Mutating a minibinder against a fungal alpha/beta-hydrolase

The surface this binder covers, on an alpha/beta-hydrolase from Fungi incertae sedis, consists mostly of loops, with exposed backbone, hydrophobic side chains and several acidic groups. The 63-residue minibinder meets it with two helices and the loop between them.

Target sequence: MTSIILLPGNGCENPQEAIWYSWVMEKLKKHVTGETILRQFPDYELCKESIWLPFLKQEIGVDENFILIGHSTGAIAALRYAEKYKVKGIVLVSAYHTDLGDEWEAKSEYFSKEWHWDSIRNNSDWIIQFGSPDDSLVPIAEQRYVHEQVDSEYYELEERGHFVDDNDFPELVEKVTEKLI

Starting binder sequence: MLNLSPEDVIKLYRNYLRRAQNNPKKKGQKRIVKVPFKGRVIEVDEEEYEYLKKLYEKIMAEQ

Predicted complex (target, then binder):
């Protein structure tokens, strides 16, 4: 029984009314027998690791039958979760691995310790990643570095910026659906 | 938006990108994103966004 949860970017109070999130989750719902979870997260301004990882593990009950779809900070939370726990799959959108020299990102706690990329690779059956060279928040070098470390199935899309301008995401649905067949 | 320091441009622009996910583009409507800045919430329209983007890119290119 496969379930899916979407992890939004920081600053997203209401993911159900946000950009492409609901569109993706509605399209994917017909391909899984478990839950498709799209809801508000605690601490959505900072997304602190010490709040988000226990929330995913204990309150949501994420386990090895879950696919985590993470956007921006949500991608980083998915990576840190998979560093510790087995999951079925991970989708990364606008992923990064440093605090970007940004005080807000530094306060999130995700970047205060080294990365164990081998653990992430070993704890997820597959990793799909989307990035864009024109992302002005997350330099393309950050996105390519994450790809290289986790050996993701990586799709570098042109002119998608920080992935905040579109209300659908057909490429994401297509690639995840391929894993579910 | 007048007299923004480079630090203020960086903070405002990055906050815009974080908040843009909350304000999806709607058919026939100009996008306005509500952005927290210096203890207030300001509204940034498409013209102000494009101006901030140009300033941000210039600052980042100089680093």
């Amino acid at each position: 029984m496969t379930s899916i949860i979407l992890l939004p970017g920081n600053g997203c109070e209401n993911p159900q009314e946000a950009i492409w999130y609901s569109w993706v989750m509605e399209k994917l719902k017909k391909h899984v027998t478990g839950e498709t979870i799209l809801r508000q997260f605690p601490d959505y301004e900072l997304c602190k690791e010490s709040i988000w990882l226990p929330f995913l593990k204990q309150e949501i009950g994420v386990d090895e039958n879950f696919i985590l779809i993470g956007h921006s900070t949500g991608a980083i939370a998915a990576l840190r979760y998979a560093e510790k726990y087995k999951v079925k799959g991970i989708v990364l959108v606008s992923a990064y691995h440093t605090d970007l020299g940004d005080e807000w990102e530094a306060k999130s706690e995700y970047f205060s310790k080294e990365w164990h990329w081998d653990s992430i690779r070993n704890n997820s059956d597959w990793i799909i990643q989307f990035g864009s060279p024109d992302d002005s928040l997350v330099p393309i070098a950050e996105q390519r570095y994450v790809h290289e470390q986790v050996d993701s199935e990586y799709y570098e899309l042109e002119e998608r910026g920080h992935f905040v301008d579109d209300n659908d995401f057909p490429e994401l649905v297509e690639k995840v659906t391929e894993k579910l067949i | 938006m007048l007299n923004l320091s480079p630090e203020d441009v960086i903070k405002l622009y990055r906050n815009y990108l974080r908040r843009a996910q909350n304000n999806p583009k709607k058919k026939g409507q100009k996008r306005i994103v509500k952005v927290p800045f210096k203890g207030r919430v300001i509204e940034v329209d498409e013209e102000e966004y494009e101006y901030l983007k140009k300033l941000y890119e210039k600052i980042m290119a100089e680093q």

All structures and binding outcomes here are computed, and none is measured. Each design mutates the best design so far and is compared with it. Residues belong to the binder unless marked as the target's.

1. Does Leu17→Gly tend to improve or spoil predicted binding? Prediction: It tends to spoil it. Leu17, in the first helix, rests against target Leu137, whereas glycine only grazes target Leu137 and His162. Removing the side chain probably costs hydrophobic contact, and glycine may also loosen the helix.

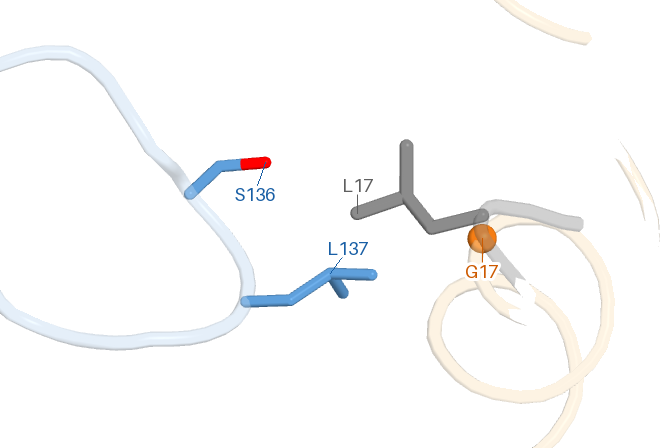
Leu17→Gly beside target Ser136 and Leu137, with the old side chain gray, the new residue orange and the target's residues blue. Throughout, dashed lines are the polar contacts of just the one model drawn; some don't hold up in repeat predictions, and the text doesn't count them.

2. Does Arg18→Met/Arg19→Gln affect modelled binding? Prediction: It seems to, and binding weakens. In the first helix, Arg18 forms salt bridges with target Asp102 and Glu105 and lies against target Asn10 and Trp104. Methionine keeps only the contact with target Asn10. Gln19 loses the salt bridge to target Glu45 and scarcely reaches target Gly11. Neutral side chains may suit this acidic patch less well, but neither mutation can be blamed alone.

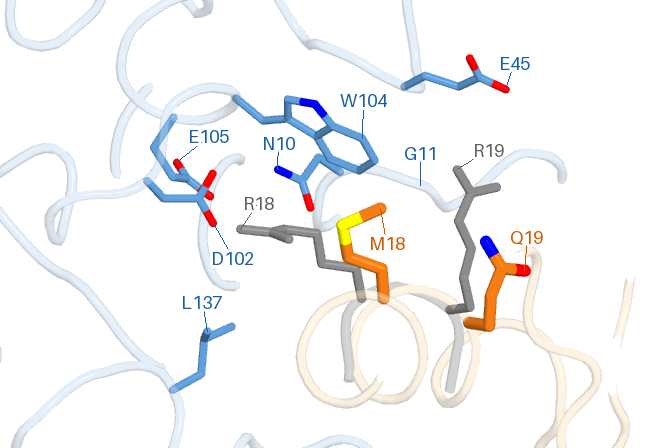
Arg18→Met/Arg19→Gln with target Glu45, Asp102, Trp104 and Glu105.

3. Does Leu17→Val/Pro24→Phe/Arg31→Asn strengthen the binder's predicted hold? Prediction: No, it gets far weaker. The binder cannot be placed reliably, so its new contacts are unknown. Beforehand, Leu17 touches target Leu137, while in the loop Pro24 meets target Ala18 and Ile19 and Arg31 pairs with target Asp165. Asparagine cannot supply that charge, which is one possible cause.

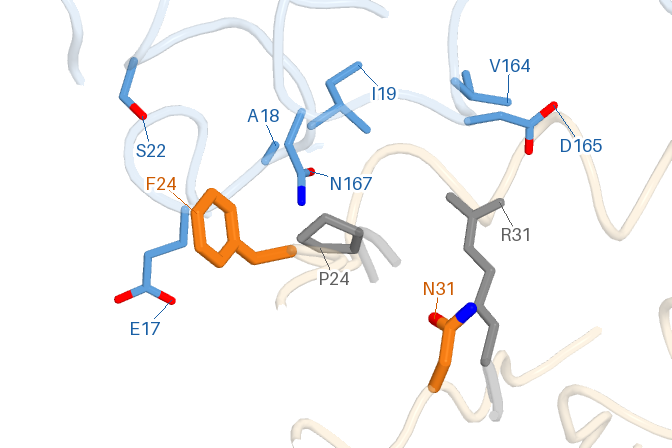
Pro24→Phe/Arg31→Asn with target Ala18, Ile19, Val164 and Asp165.

4. Is the Leu17→Ile variant expected to be a stronger binder? Prediction: Yes, stronger. Isoleucine keeps the contact with target Leu137 and adds target His162, while Gln21 gains contact with target His71 and nearby hydrogen bonds rearrange. Branching closer to the backbone may give a snugger fit in this design. Ile17 is carried forward.

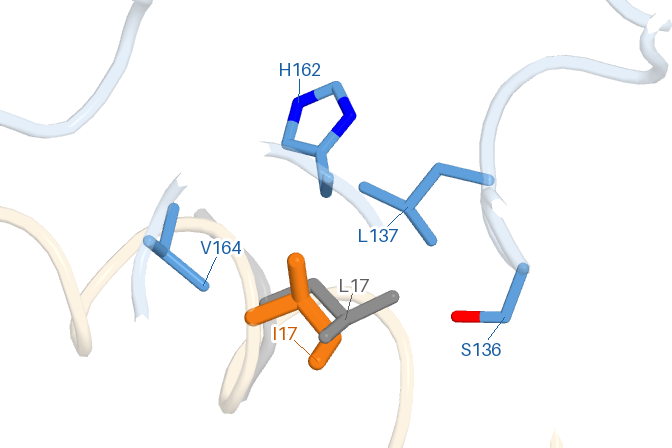
Leu17→Ile with target Leu137, His162 and Val164.

5. Does Ile17→Leu/Arg19→Tyr/Gln21→Phe favour or disfavour computed binding? Prediction: It strongly disfavours it. Gln21, late in the first helix, hydrogen-bonds to the backbone of target Gly9, Asn10 and Ile19 and to target Tyr21 and His71. Phenylalanine occupies the same site without those bonds, a plausible cause of the loss. However, Leu17 also loses target His162, and Tyr19 trades the salt bridge with target Glu45 for a hydrogen bond while touching target Trp104.

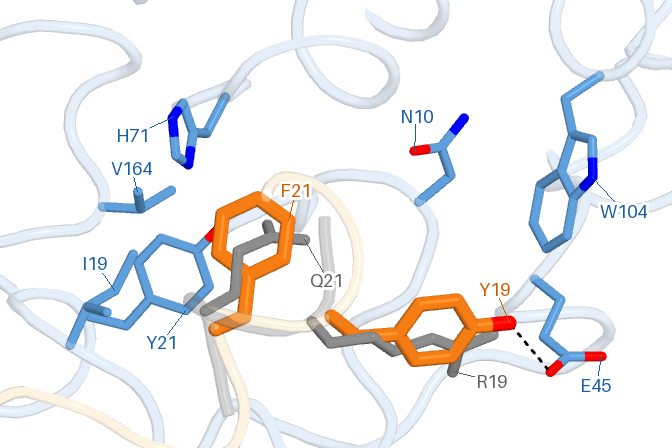
Arg19→Tyr/Gln21→Phe with target Ile19, Glu45, His71 and Trp104.

6. Is Arg18→Ile/Gln21→His/Arg31→Glu expected to improve or spoil binding? Prediction: It tends to spoil it badly. No dependable bound arrangement emerges. The mutations remove the arginines that pair with target Asp102, Glu105 and Asp165, along with the amide of Gln21. Glu31 might also be repelled by target Asp165, though the effects cannot be separated.

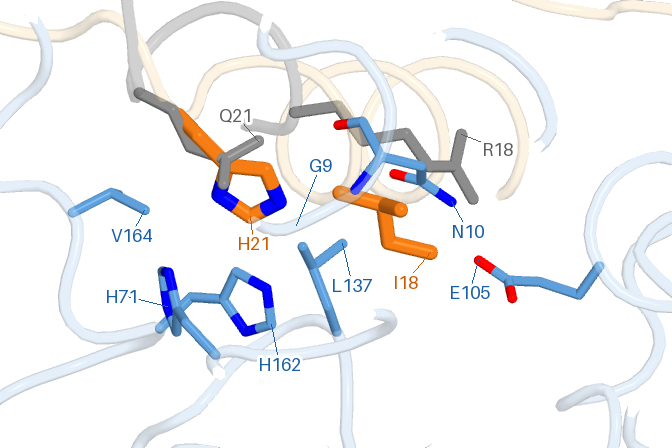
Arg18→Ile/Gln21→His with target Gly9, Asn10, His71 and Glu105.

7. Does Arg31→Leu/Ala20→Gly change predicted binding? Prediction: It seems to, and binding weakens greatly. Ala20, in the first helix, sits against target Val164, whose backbone accepts a hydrogen bond from Arg31. The mutant's position on the target is uncertain, but losing both the methyl group and the charged donor could undo the grip on this target loop.

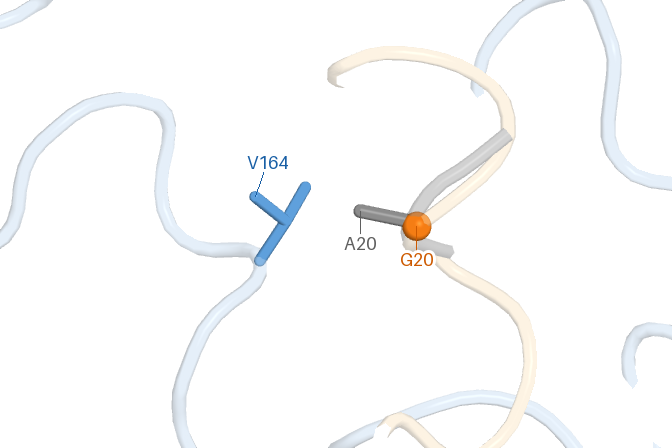
Ala20→Gly beside target Val164.

8. Does Arg31→Gln strengthen the modelled hold on the target? Prediction: No, binding gets far weaker. Shorter and uncharged, glutamine makes no lasting contact, giving up the salt bridge to target Asp165 and the hydrogen bond to the backbone of target Val164. This single mutation isolates the importance of Arg31, whose loss may also contribute to designs 3, 6 and 7.

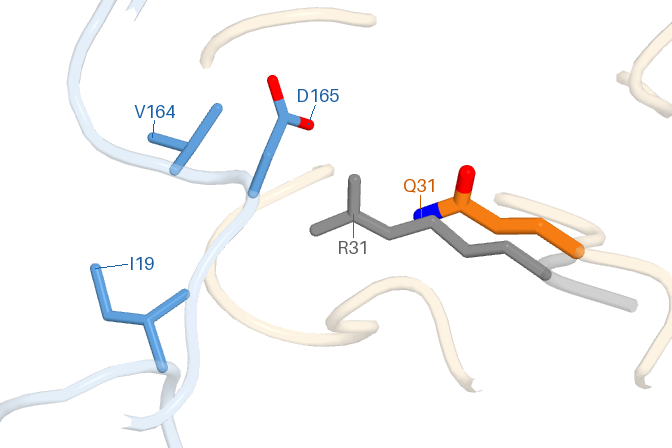
Arg31→Gln with target Ile19, Val164 and Asp165.

9. Is the Lys25→Pro/Tyr49→Arg variant predicted to bind more strongly? Prediction: No, it binds about as well. In the loop, Pro25 retains lysine's contact with target Asp165 and backbone hydrogen bond to target Asn167, and now also leans on the latter. In the second helix, Arg49 forms a salt bridge to target Asp165, where tyrosine has no stable contact. Meanwhile, Asn22 loses contact with target Cys12 and Asn14, so gains and losses may cancel. The best design so far is unchanged.

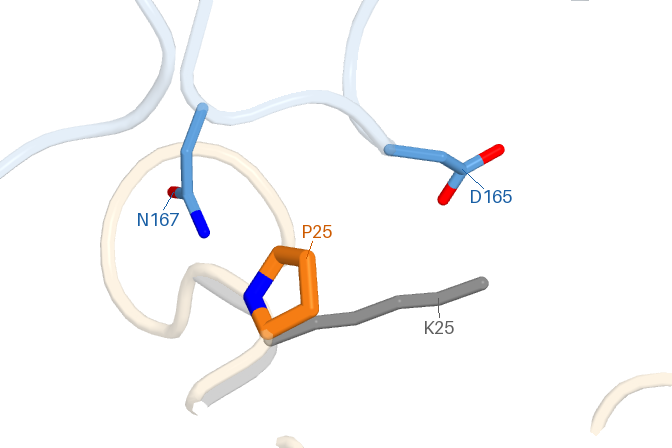
Lys25→Pro with target Asp165 and Asn167.

10. Does Arg19→Phe/Lys25→Pro/Tyr49→Arg favour or disfavour modelled binding? Prediction: It favours it. Only Phe19 distinguishes this from design 9, so it earns the credit in this background. It gives up the salt bridge to target Glu45 and the hydrogen bond to target Gly11, and instead settles against target Gly11 and Trp104. An aromatic ring beside tryptophan may be worth more than a charge pair that competes with water. All three mutations are carried forward.

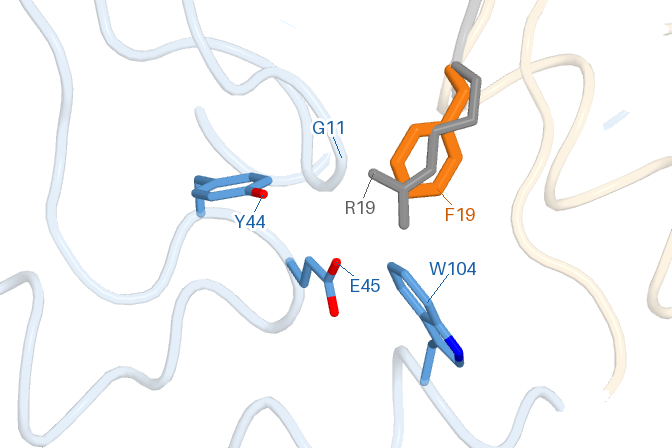
Arg19→Phe with target Gly11, Glu45 and Trp104.

11. Does Gln21→Tyr/Asn22→Arg/Pro24→Ser tend to improve or spoil computed binding? Prediction: It tends to spoil it severely. The new tyrosine makes broad contact and hydrogen-bonds to target His71, but lacks glutamine's bonds to the target backbone. At the helix end, Arg22 loses asparagine's bonds to the backbone of target Gly11 and Glu13. Ser24 bonds to the backbone of target Ile19 but leaves target Ala18. Added bulk seems a poor substitute for well-placed amides.

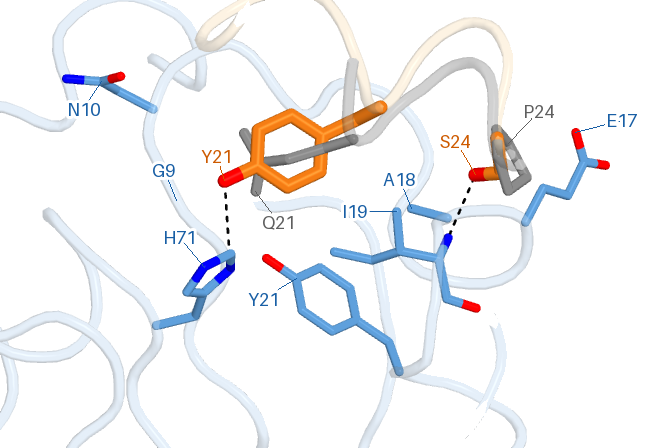
Gln21→Tyr/Pro24→Ser with target Gly9, Ala18, Ile19 and His71.

12. Does Ile17→Leu/Asn23→Ala affect predicted binding? Prediction: It seems to, and binding improves. Leu17 keeps target Leu137 and His162 and exchanges target Val164 for target Ser136. Loop position 23 has no persistent target contact before or after. The contacts do not explain the gain. Since isoleucine does better in design 4, either Ala23 or the changed background may matter. Both mutations are carried forward.

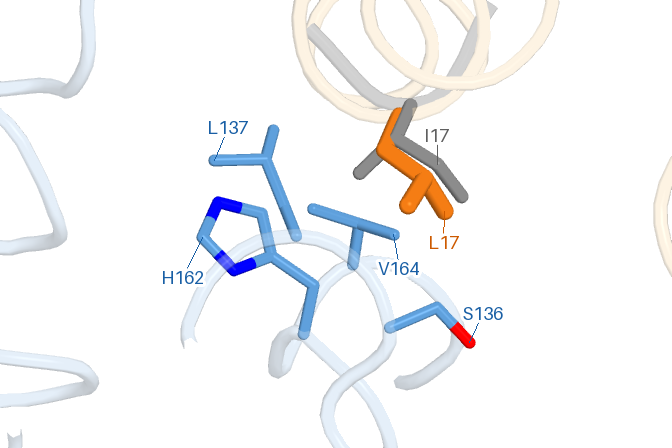
Ile17→Leu with target Ser136, Leu137, His162 and Val164.

13. Does Leu17→Lys/Ala20→Tyr strengthen the expected hold? Prediction: No, it gets much weaker. The complex is too uncertain for contacts to be read. Lysine would bring a charge against hydrophobic target Leu137, and tyrosine may be too large for alanine's place beside target Val164. Either could be responsible.

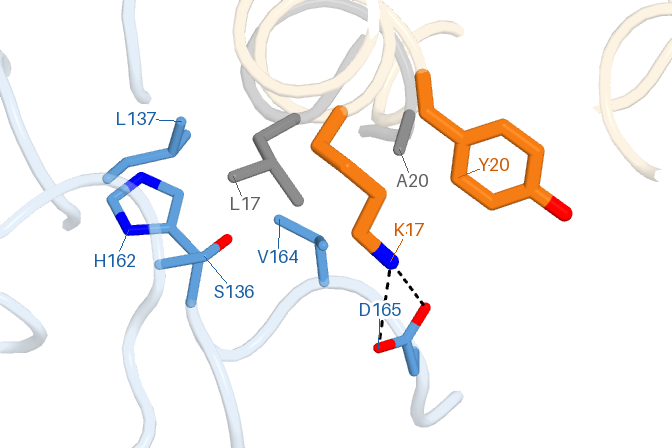
Leu17→Lys/Ala20→Tyr with target Leu137, His162 and Val164.

14. Is the Arg14→Asn/Gln21→Leu variant computed to be a stronger binder? Prediction: No, it is weaker. Asn14, in the first helix, still touches target Leu137 but loses the salt bridge to target Asp102. Leu21 stays against target Gly9, Cys12 and Ile19 and keeps the backbone bond to the last, but its side chain cannot hydrogen-bond to target Gly9, Asn10 or Tyr21. With much of the packing preserved, the polar losses are the likely cause.

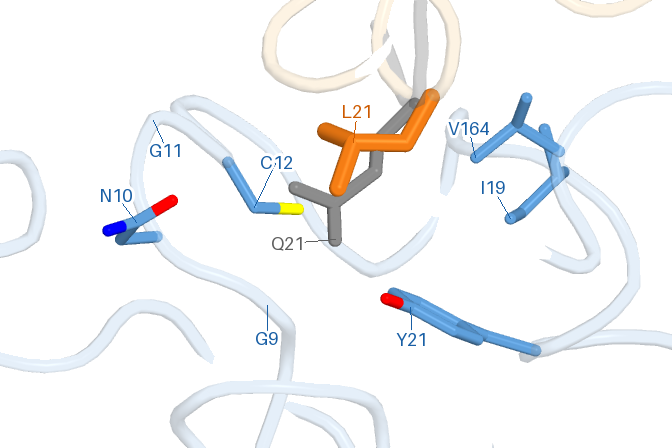
Gln21→Leu with target Gly9, Asn10, Cys12, Ile19 and Tyr21.

15. Does Leu17→Arg/Asn22→Val favour or disfavour predicted binding? Prediction: It strongly disfavours it. The binder finds no trustworthy placement. Arginine puts a charge where leucine meets target Leu137, and valine lacks the amide that bonds to the backbone of target Gly11 and Glu13. Both may contribute.

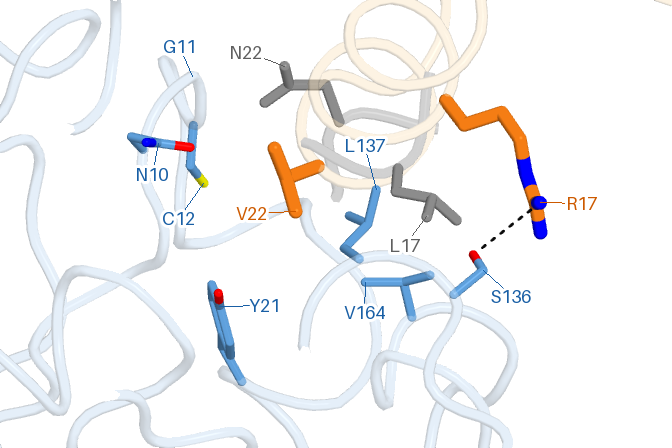
Leu17→Arg/Asn22→Val with target Gly11, Cys12, Ser136 and Leu137.

The best overall is design 12, which is predicted to bind far better than the start, with a confidently modelled interface. It carries Arg19→Phe/Asn23→Ala/Lys25→Pro/Tyr49→Arg, with position 17 back at leucine.

Final binder sequence: MLNLSPEDVIKLYRNYLRFAQNAPPKKGQKRIVKVPFKGRVIEVDEEEREYLKKLYEKIMAEQ

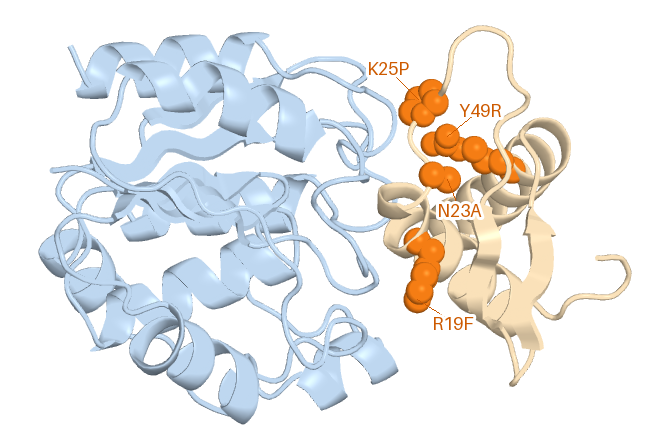
The final complex, with the target pale blue, the binder pale orange and the side chains that differ from the start as orange spheres.

Against this target, the predictions favour arginine at position 31, reaching target Asp165 and the backbone of target Val164. They also favour leucine or isoleucine at 17 against target Leu137 and His162, and phenylalanine at 19 against target Gly11 and Trp104. On the less direct evidence of combined mutations, they favour the amides Gln21 and Asn22 for the target's exposed backbone, Arg14 and Arg18 for the acidic patch around target Asp102, a small Ala20 and a compact Pro24. Pro25 and Arg49 are tolerated, and Ala23 has no separately demonstrated benefit. The predictions argue against replacing Arg31 or putting glycine at 17 and, more tentatively, against charge at 17, bulk at 20, neutral residues at 14 and 18, or loss of the amides at 21 and 22.